# Fitting a minibinder to a DUF1801 protein, swap by swap

A tyrosine sits on a loop of our target, a DUF1801 domain-containing protein from Undibacterium, offering a binder both an aromatic ring and a hydroxyl group. Here we compare variants of a 75-residue minibinder aimed at the surrounding site. Every complex is a computer model, so the structures and binding outcomes are predictions, not measurements.

Target sequence: MENRVEQFLQDLRLTNAVCYELVQALRQQILSASNSTDETVQEEIKYGGILFAVEQAFCGIFAYANHVSLEFGEGAGLPDQFGVLEGKGKFRRHIKLTTLADIKNKHVMHYIKLAYQGL

Starting binder: MFSDKDEVKKELKKFAKKLKKIFKLEKVTISYKFNKNNEIQLTVKYDGKELTVDELEGSSLSMAEDEVIDVLEKQ

Structure prediction before any mutation:
């Protein structure tokens, strides 16, 4: 039986190759967050996106027609040193990405580490 | 990327129950639609009132639900 995450990625690759490349690049950075620990980041498909969790979800990736969002469920509580967290709700924030360069330019790994460490 | 409509309906039923409990509402009905960018818009009807939340670009179901909570808390 095919993995739901792999099916999601295969479908995205066929329908939106630009967002596929962004999702894969983000995914690799998120999965690397536990490299210095004995924890394993788990992936789950929900609501059309990929949620990443160690016991609790700490972020998710959602692909749209013209951008990809990296969401943080407790993003309102993260220090926003670089001013890139967006959102109007009580708890959730996201970073919107349109190019691979945005991953570095919007300091994505900084926020992934903050969200992971806050677990 | 496409959302499973059954998954969305199940989540919104759960969210409606949550809103009833948190905000002590007697009736909560939630409807939704997706725009051309697959961003969700929620309309919440509660006790004779109506709230619509939408956010251009970047709106996931969870982001829209989070905005509903924020708006209701500020009323």
């Amino acid at each position: 039986m095919e993995n739901r995450v792999e099916q999601f990625l295969q479908d995205l690759r066929l329908t939106n190759a630009v967002c596929y490349e962004l999702v894969q690049a983000l995914r690799q950075q998120i999965l690397s967050a536990s490299n210095s620990t004995d924890e394993t980041v788990q992936e789950e498909i929900k609501y059309g996106g990929i949620l990443f969790a160690v016991e609790q979800a700490f972020c998710g990736i959602f692909a749209y027609a013209n951008h990809v969002s990296l969401e943080f469920g407790e993003g309102a509580g993260l220090p926003d040193q670089f001013g890139v967290l967006e959102g109007k709700g009580k708890f959730r924030r996201h970073i919107k990405l349109t190019t691979l360069a945005d991953i570095k330019n919007k300091h994505v790994m900084h926020y992934i580490k903050l969200a992971y460490q806050g677990l | 990327m496409f959302s499973d409509k059954d998954e969305v309906k199940k989540e919104l039923k759960k969210f409606a129950k949550k809103l009833k409990k948190i905000f002590k509402l007697e009736k909560v009905t939630i409807s939704y639609k997706f725009n051309k960018n697959n961003e969700i818009q929620l309309t919440v009807k509660y006790d004779g009132k109506e709230l619509t939340v939408d956010e251009l670009e970047g709106s996931s179901l969870s982001m829209a639900e989070d905005e509903v909570i924020d708006v209701l808390e500020k009323q």

That tyrosine is the target's Tyr47, and both binder helices meet it. The second helix also runs along a target loop that includes Lys88, Gly89, Lys90, Phe91 and Arg92. Each trial alters the working design, the best variant so far, and is compared with it.

## 1. E57H

E57H is predicted to weaken binding. Glu57, in a binder loop, forms a salt bridge with the target's Lys96, while the histidine variant has no reliable placement on the target. Losing the negative charge may be the cause.

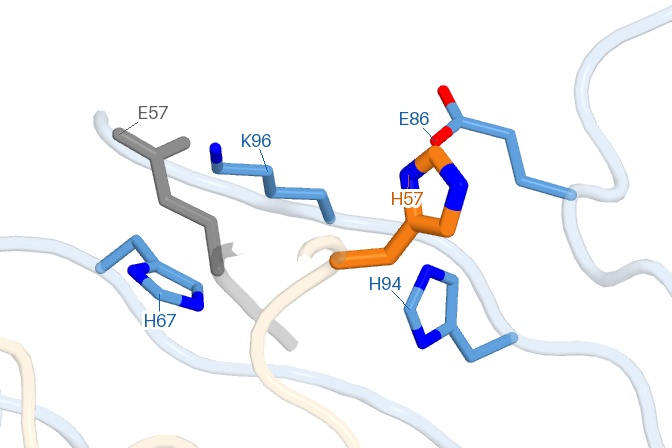
E57H, with the old side chain in gray, the new one in orange, and target residues His67, Glu86, His94 and Lys96 in blue. The close-ups each come from a single predicted structure, whose polar contacts are dashed; only those that persist from model to model count as bonds in the text.

## 2. D66L

With D66L, predicted binding is much weaker. Asp66, on the binder's second helix, hydrogen-bonds to the backbone of the target's Lys90, Phe91 and Arg92. Leucine's side chain cannot make such bonds, which probably explains why no convincing complex emerges.

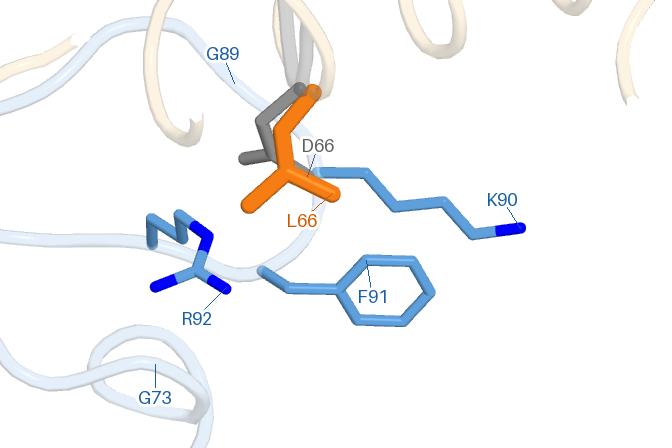
D66L overlaid on the earlier pose, beside target residues Gly89 through Arg92.

## 3. E67I

The E67I swap is predicted to strengthen binding. On the second helix, both glutamate and isoleucine rest against the target's Lys88, and isoleucine may better suit the lysine's hydrocarbon stem. The binder's Asn37 also gains contact with the target's Ala65. Ile67 joins the working design.

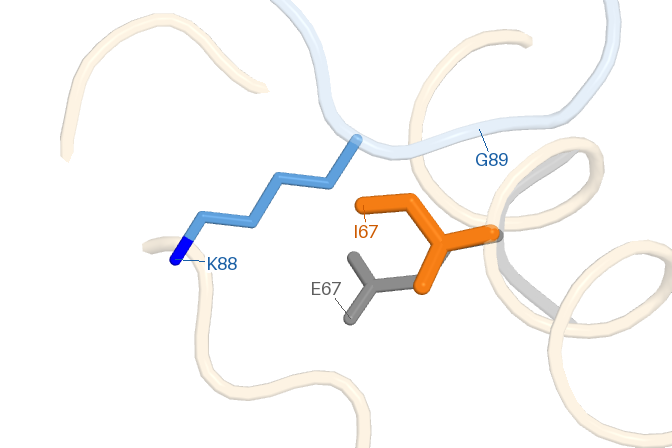
E67I beside target residues Lys88 and Gly89.

## 4. N37F and M63K

Together, N37F and M63K rank far lower. Beforehand, the binder's loop residue Asn37 touches the target's Ala65, and its helical Met63 lies against the target's Glu71, Arg92 and His94. Afterward, the binder's placement is uncertain. Lysine may be unwelcome beside Arg92, but either swap could be responsible.

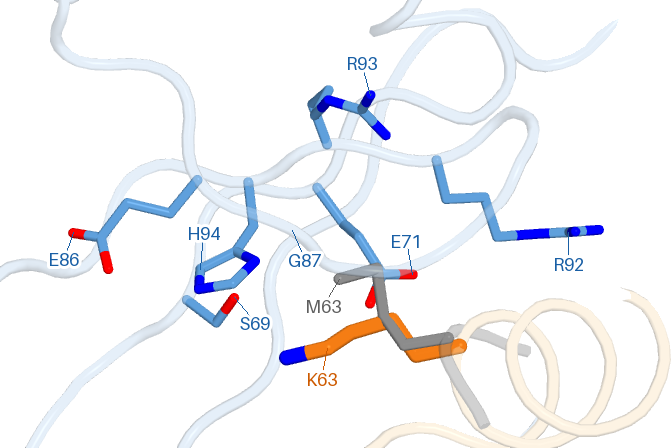
M63K among target residues including Glu71, Arg92 and His94.

## 5. E57W

E57W is expected to hurt considerably. In the working design, Glu57 now meets the target's Lys96 through a backbone hydrogen bond, and the tryptophan variant cannot be positioned with confidence. Like histidine, tryptophan removes an acid near target lysines, and its greater bulk may add to the cost.

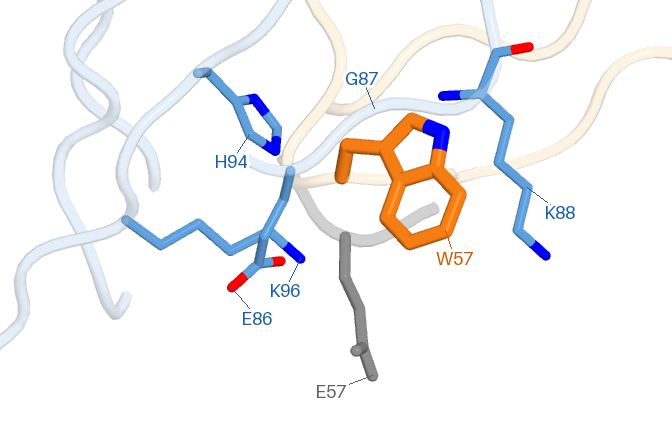
E57W overlaid on the earlier pose, near target residues Lys88, His94 and Lys96.

## 6. E7N

E7N is predicted to be strongly deleterious. Glu7, on the binder's first helix, leans on the target's Tyr47 and hydrogen-bonds to its backbone. Asparagine, shorter and uncharged, may fail to sustain that bond, and the modelled complex becomes unreliable.

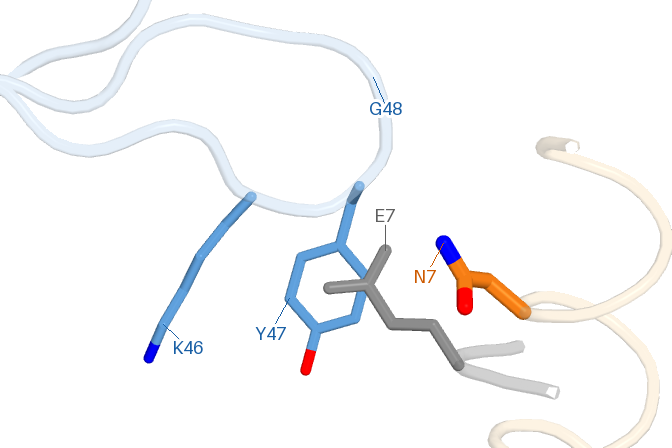
E7N beside target residues Lys46, Tyr47 and Gly48.

## 7. E57G and S60F

Predicted binding is far weaker with E57G and S60F. In the unaltered binder loop, Glu57 meets the target's Lys96, while Ser60 touches Phe62, hydrogen-bonds to Glu71 and shares a backbone hydrogen bond with Tyr64. The variant has no dependable pose. Phenylalanine may crowd the site and glycine may loosen the loop, but their effects cannot be separated.

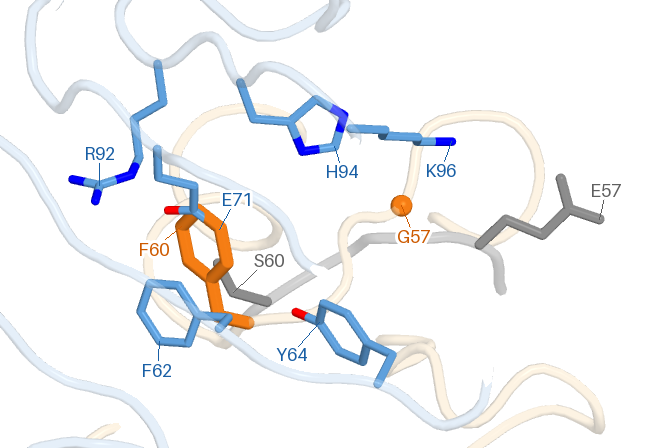
S60F and E57G overlaid on the earlier pose, near target residues Phe62, Tyr64, Glu71 and Lys96.

## 8. D70A

D70A is expected to help. On the second helix, alanine keeps aspartate's contacts with the target's Gly89 and Lys90, and the binder's Met63 picks up contact with the target's Arg93. A small, neutral side chain plausibly fits more comfortably against this loop. Ala70 is carried forward.

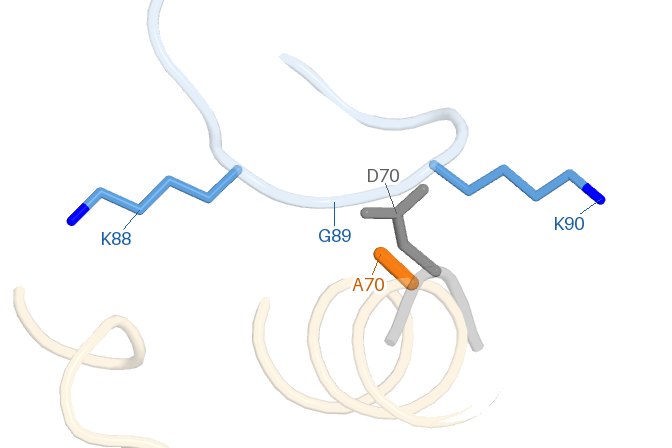
D70A beside target residues Lys88, Gly89 and Lys90.

## 9. E7A

The E7A variant ranks much lower. Alanine only grazes the target's Tyr47 and loses glutamate's hydrogen bond to its backbone. Taken with E7N, this suggests that the position needs glutamate's reach, its charge, or both.

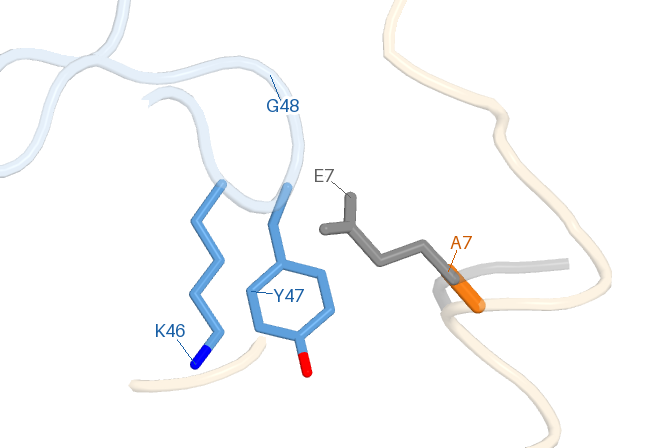
E7A near target residues Lys46, Tyr47 and Gly48.

## 10. A70L

A70L is predicted to weaken binding sharply. Leucine still touches the target's Gly89 and Lys90, but the binder's Met63 loses contact with Arg93. Since alanine outranks both aspartate and leucine, small size seems to matter more here than hydrophobicity.

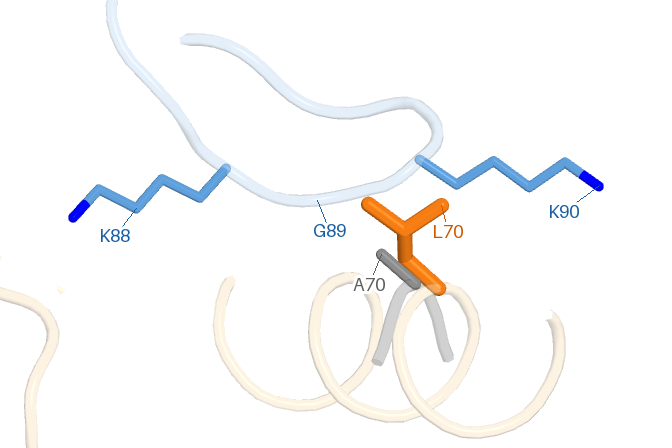
A70L against target residues Lys88, Gly89 and Lys90.

## 11. D66Y

D66Y is expected to hurt badly. Aspartate's hydrogen bonds to the target's loop backbone give way to a complex too uncertain to interpret. Tyrosine has a hydroxyl, but at the end of a large ring it probably cannot stand in for a compact carboxylate.

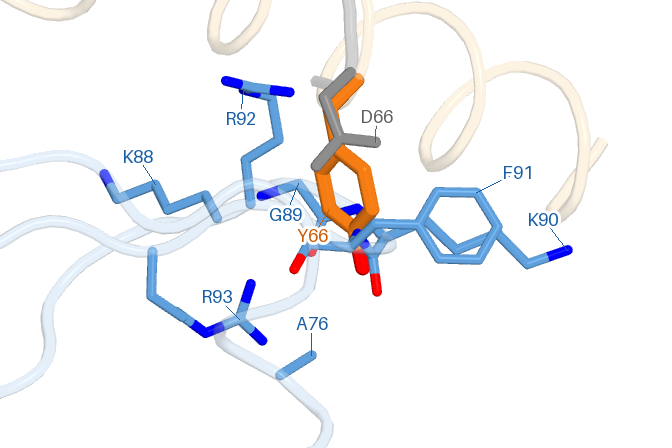
D66Y overlaid on the earlier pose, beside target residues Lys88 through Arg93.

## 12. L56K and S62P

With L56K and S62P, predicted binding is stronger. The binder's loop residue Leu56 has no consistent target contact, and lysine there only brushes the target's Lys96. Near the start of the second helix, proline keeps serine's contact with the target's Arg92 and adds Tyr47. Elsewhere, binder residues Ser59 and Ile69 settle against Tyr64 and Lys90 respectively, while Met63 loses Arg93.

Proline often suits a helix's first turn and packs well on aromatic rings, but neither swap is tested alone. Both enter the working design.

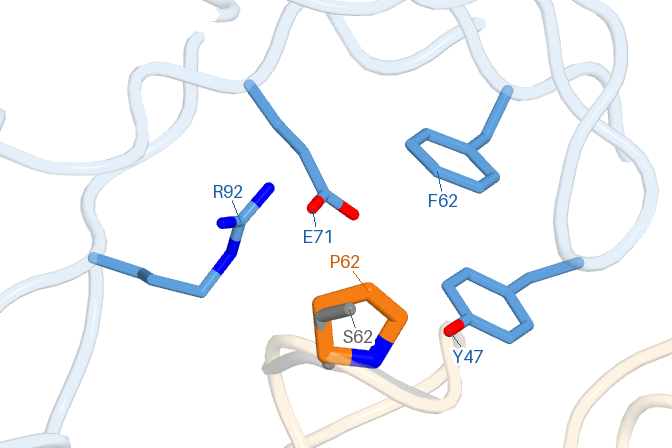
S62P among target residues Tyr47, Phe62, Glu71 and Arg92.

## 13. E7K and M63G

The pairing of E7K and M63G is predicted to be deleterious. Glu7 contacts the target's Lys46 and Tyr47, whereas lysine brings a positive charge close to the target's Arg4. Met63 covers the target's Glu71, Arg92 and His94, whereas glycine scarcely reaches Arg92. Repulsion and lost packing may both contribute, though the contacts do not explain why the penalty is milder than for E7N or E7A.

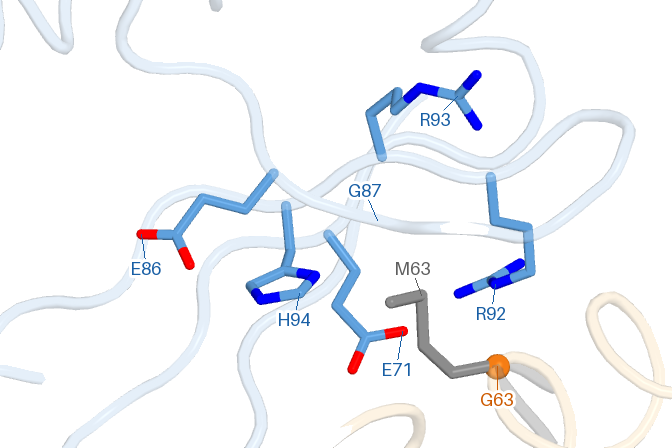
M63G near target residues Glu71, Arg92 and His94.

## 14. L51I

L51I is predicted to be neutral. This position lies on the binder's third strand, where neither side chain keeps a lasting contact with the target. The working design retains leucine.

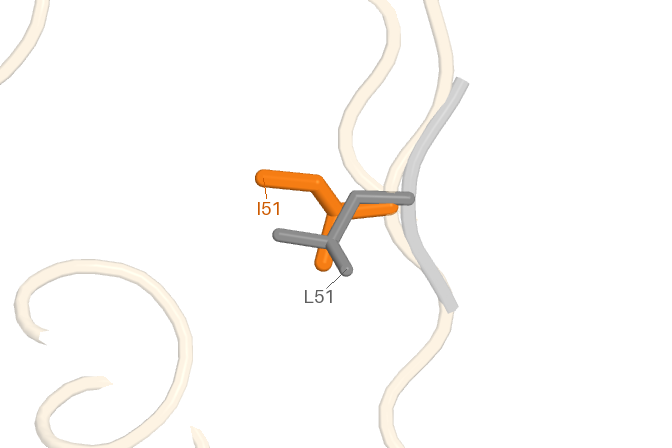
L51I, with no target residue close enough to draw.

## 15. D66S

D66S ranks far lower. Asp66 nestles against the target's Gly89 through Arg92 and bonds to the loop's backbone, while the serine variant cannot be placed reliably. Being small and polar is apparently not enough, which points to the carboxylate itself.

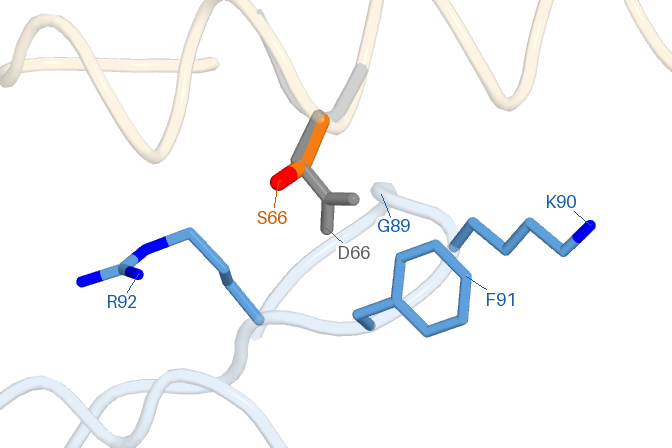
D66S overlaid on the earlier pose, beside target residues Gly89 through Arg92.

## 16. M1F and D66W

Combining M1F and D66W is predicted to weaken binding greatly. In the working design, the N-terminal Met1 touches the target's Phe8 and Asp11, and Asp66 holds the loop backbone. The variant yields no trustworthy arrangement. Earlier swaps make the loss of Asp66 the likely cause, leaving the effect of M1F unknown.

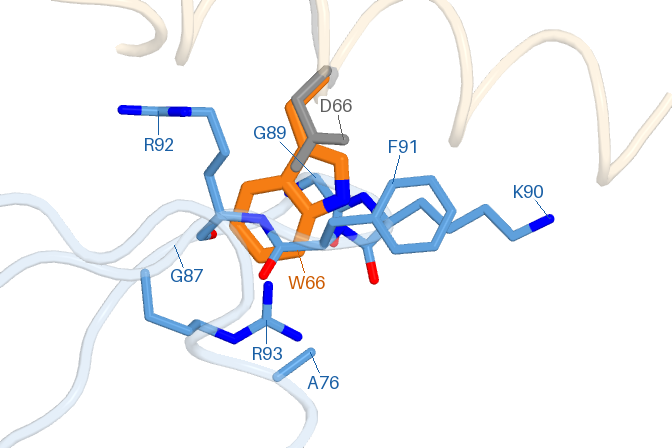
D66W overlaid on the earlier pose, near target residues Gly89 through Arg93.

## 17. L61F

L61F leaves predicted binding about the same. Leu61, at the start of the second helix, rests on the target's Tyr47, while phenylalanine makes no persistent target contact. That packing may therefore contribute little. Leucine stays.

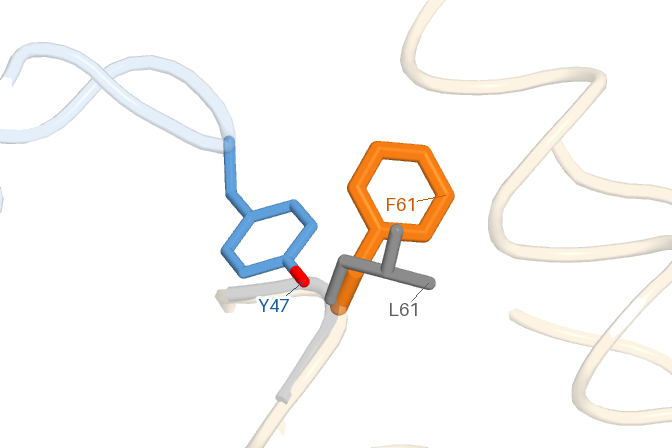
L61F beside the target's Tyr47.

## What this target wants

The best design carries L56K, S62P, E67I and D70A. It ranks far higher than the start, and its interface is modelled with confidence.

Final binder: MFSDKDEVKKELKKFAKKLKKIFKLEKVTISYKFNKNNEIQLTVKYDGKELTVDEKEGSSLPMAEDIVIAVLEKQ

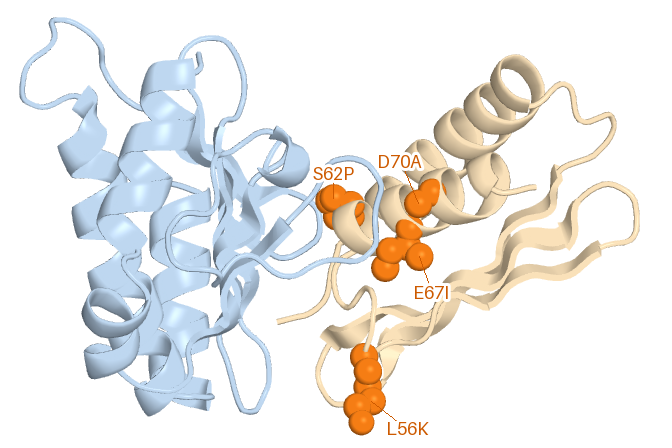
The final complex, with the target in pale blue, the binder in pale orange and side chains that differ from the start as orange spheres.

Above all, the predictions favor acidic side chains that bond to the target's backbone: Asp66 at Lys90 through Arg92, and Glu7 at Tyr47. They also prefer glutamate to histidine or tryptophan at binder position 57, which in the final model forms a salt bridge with the target's Lys88.

Along the second helix, they favor nonpolar packing of the appropriate size, with isoleucine at 67 against the target's Lys88 and alanine at 70 against Gly89 and Lys90. The binder's Pro62, touching Tyr47 and Arg92, is favored in combination with Lys56. Its small, polar Ser60 and flexible Met63 look worth keeping, although that evidence also comes from paired swaps. Positions 51 and 61 tolerate the hydrophobic alternatives tried.

The changes to avoid, by these predictions, are replacing the acids at binder positions 7, 57 and 66, and adding bulk at 70.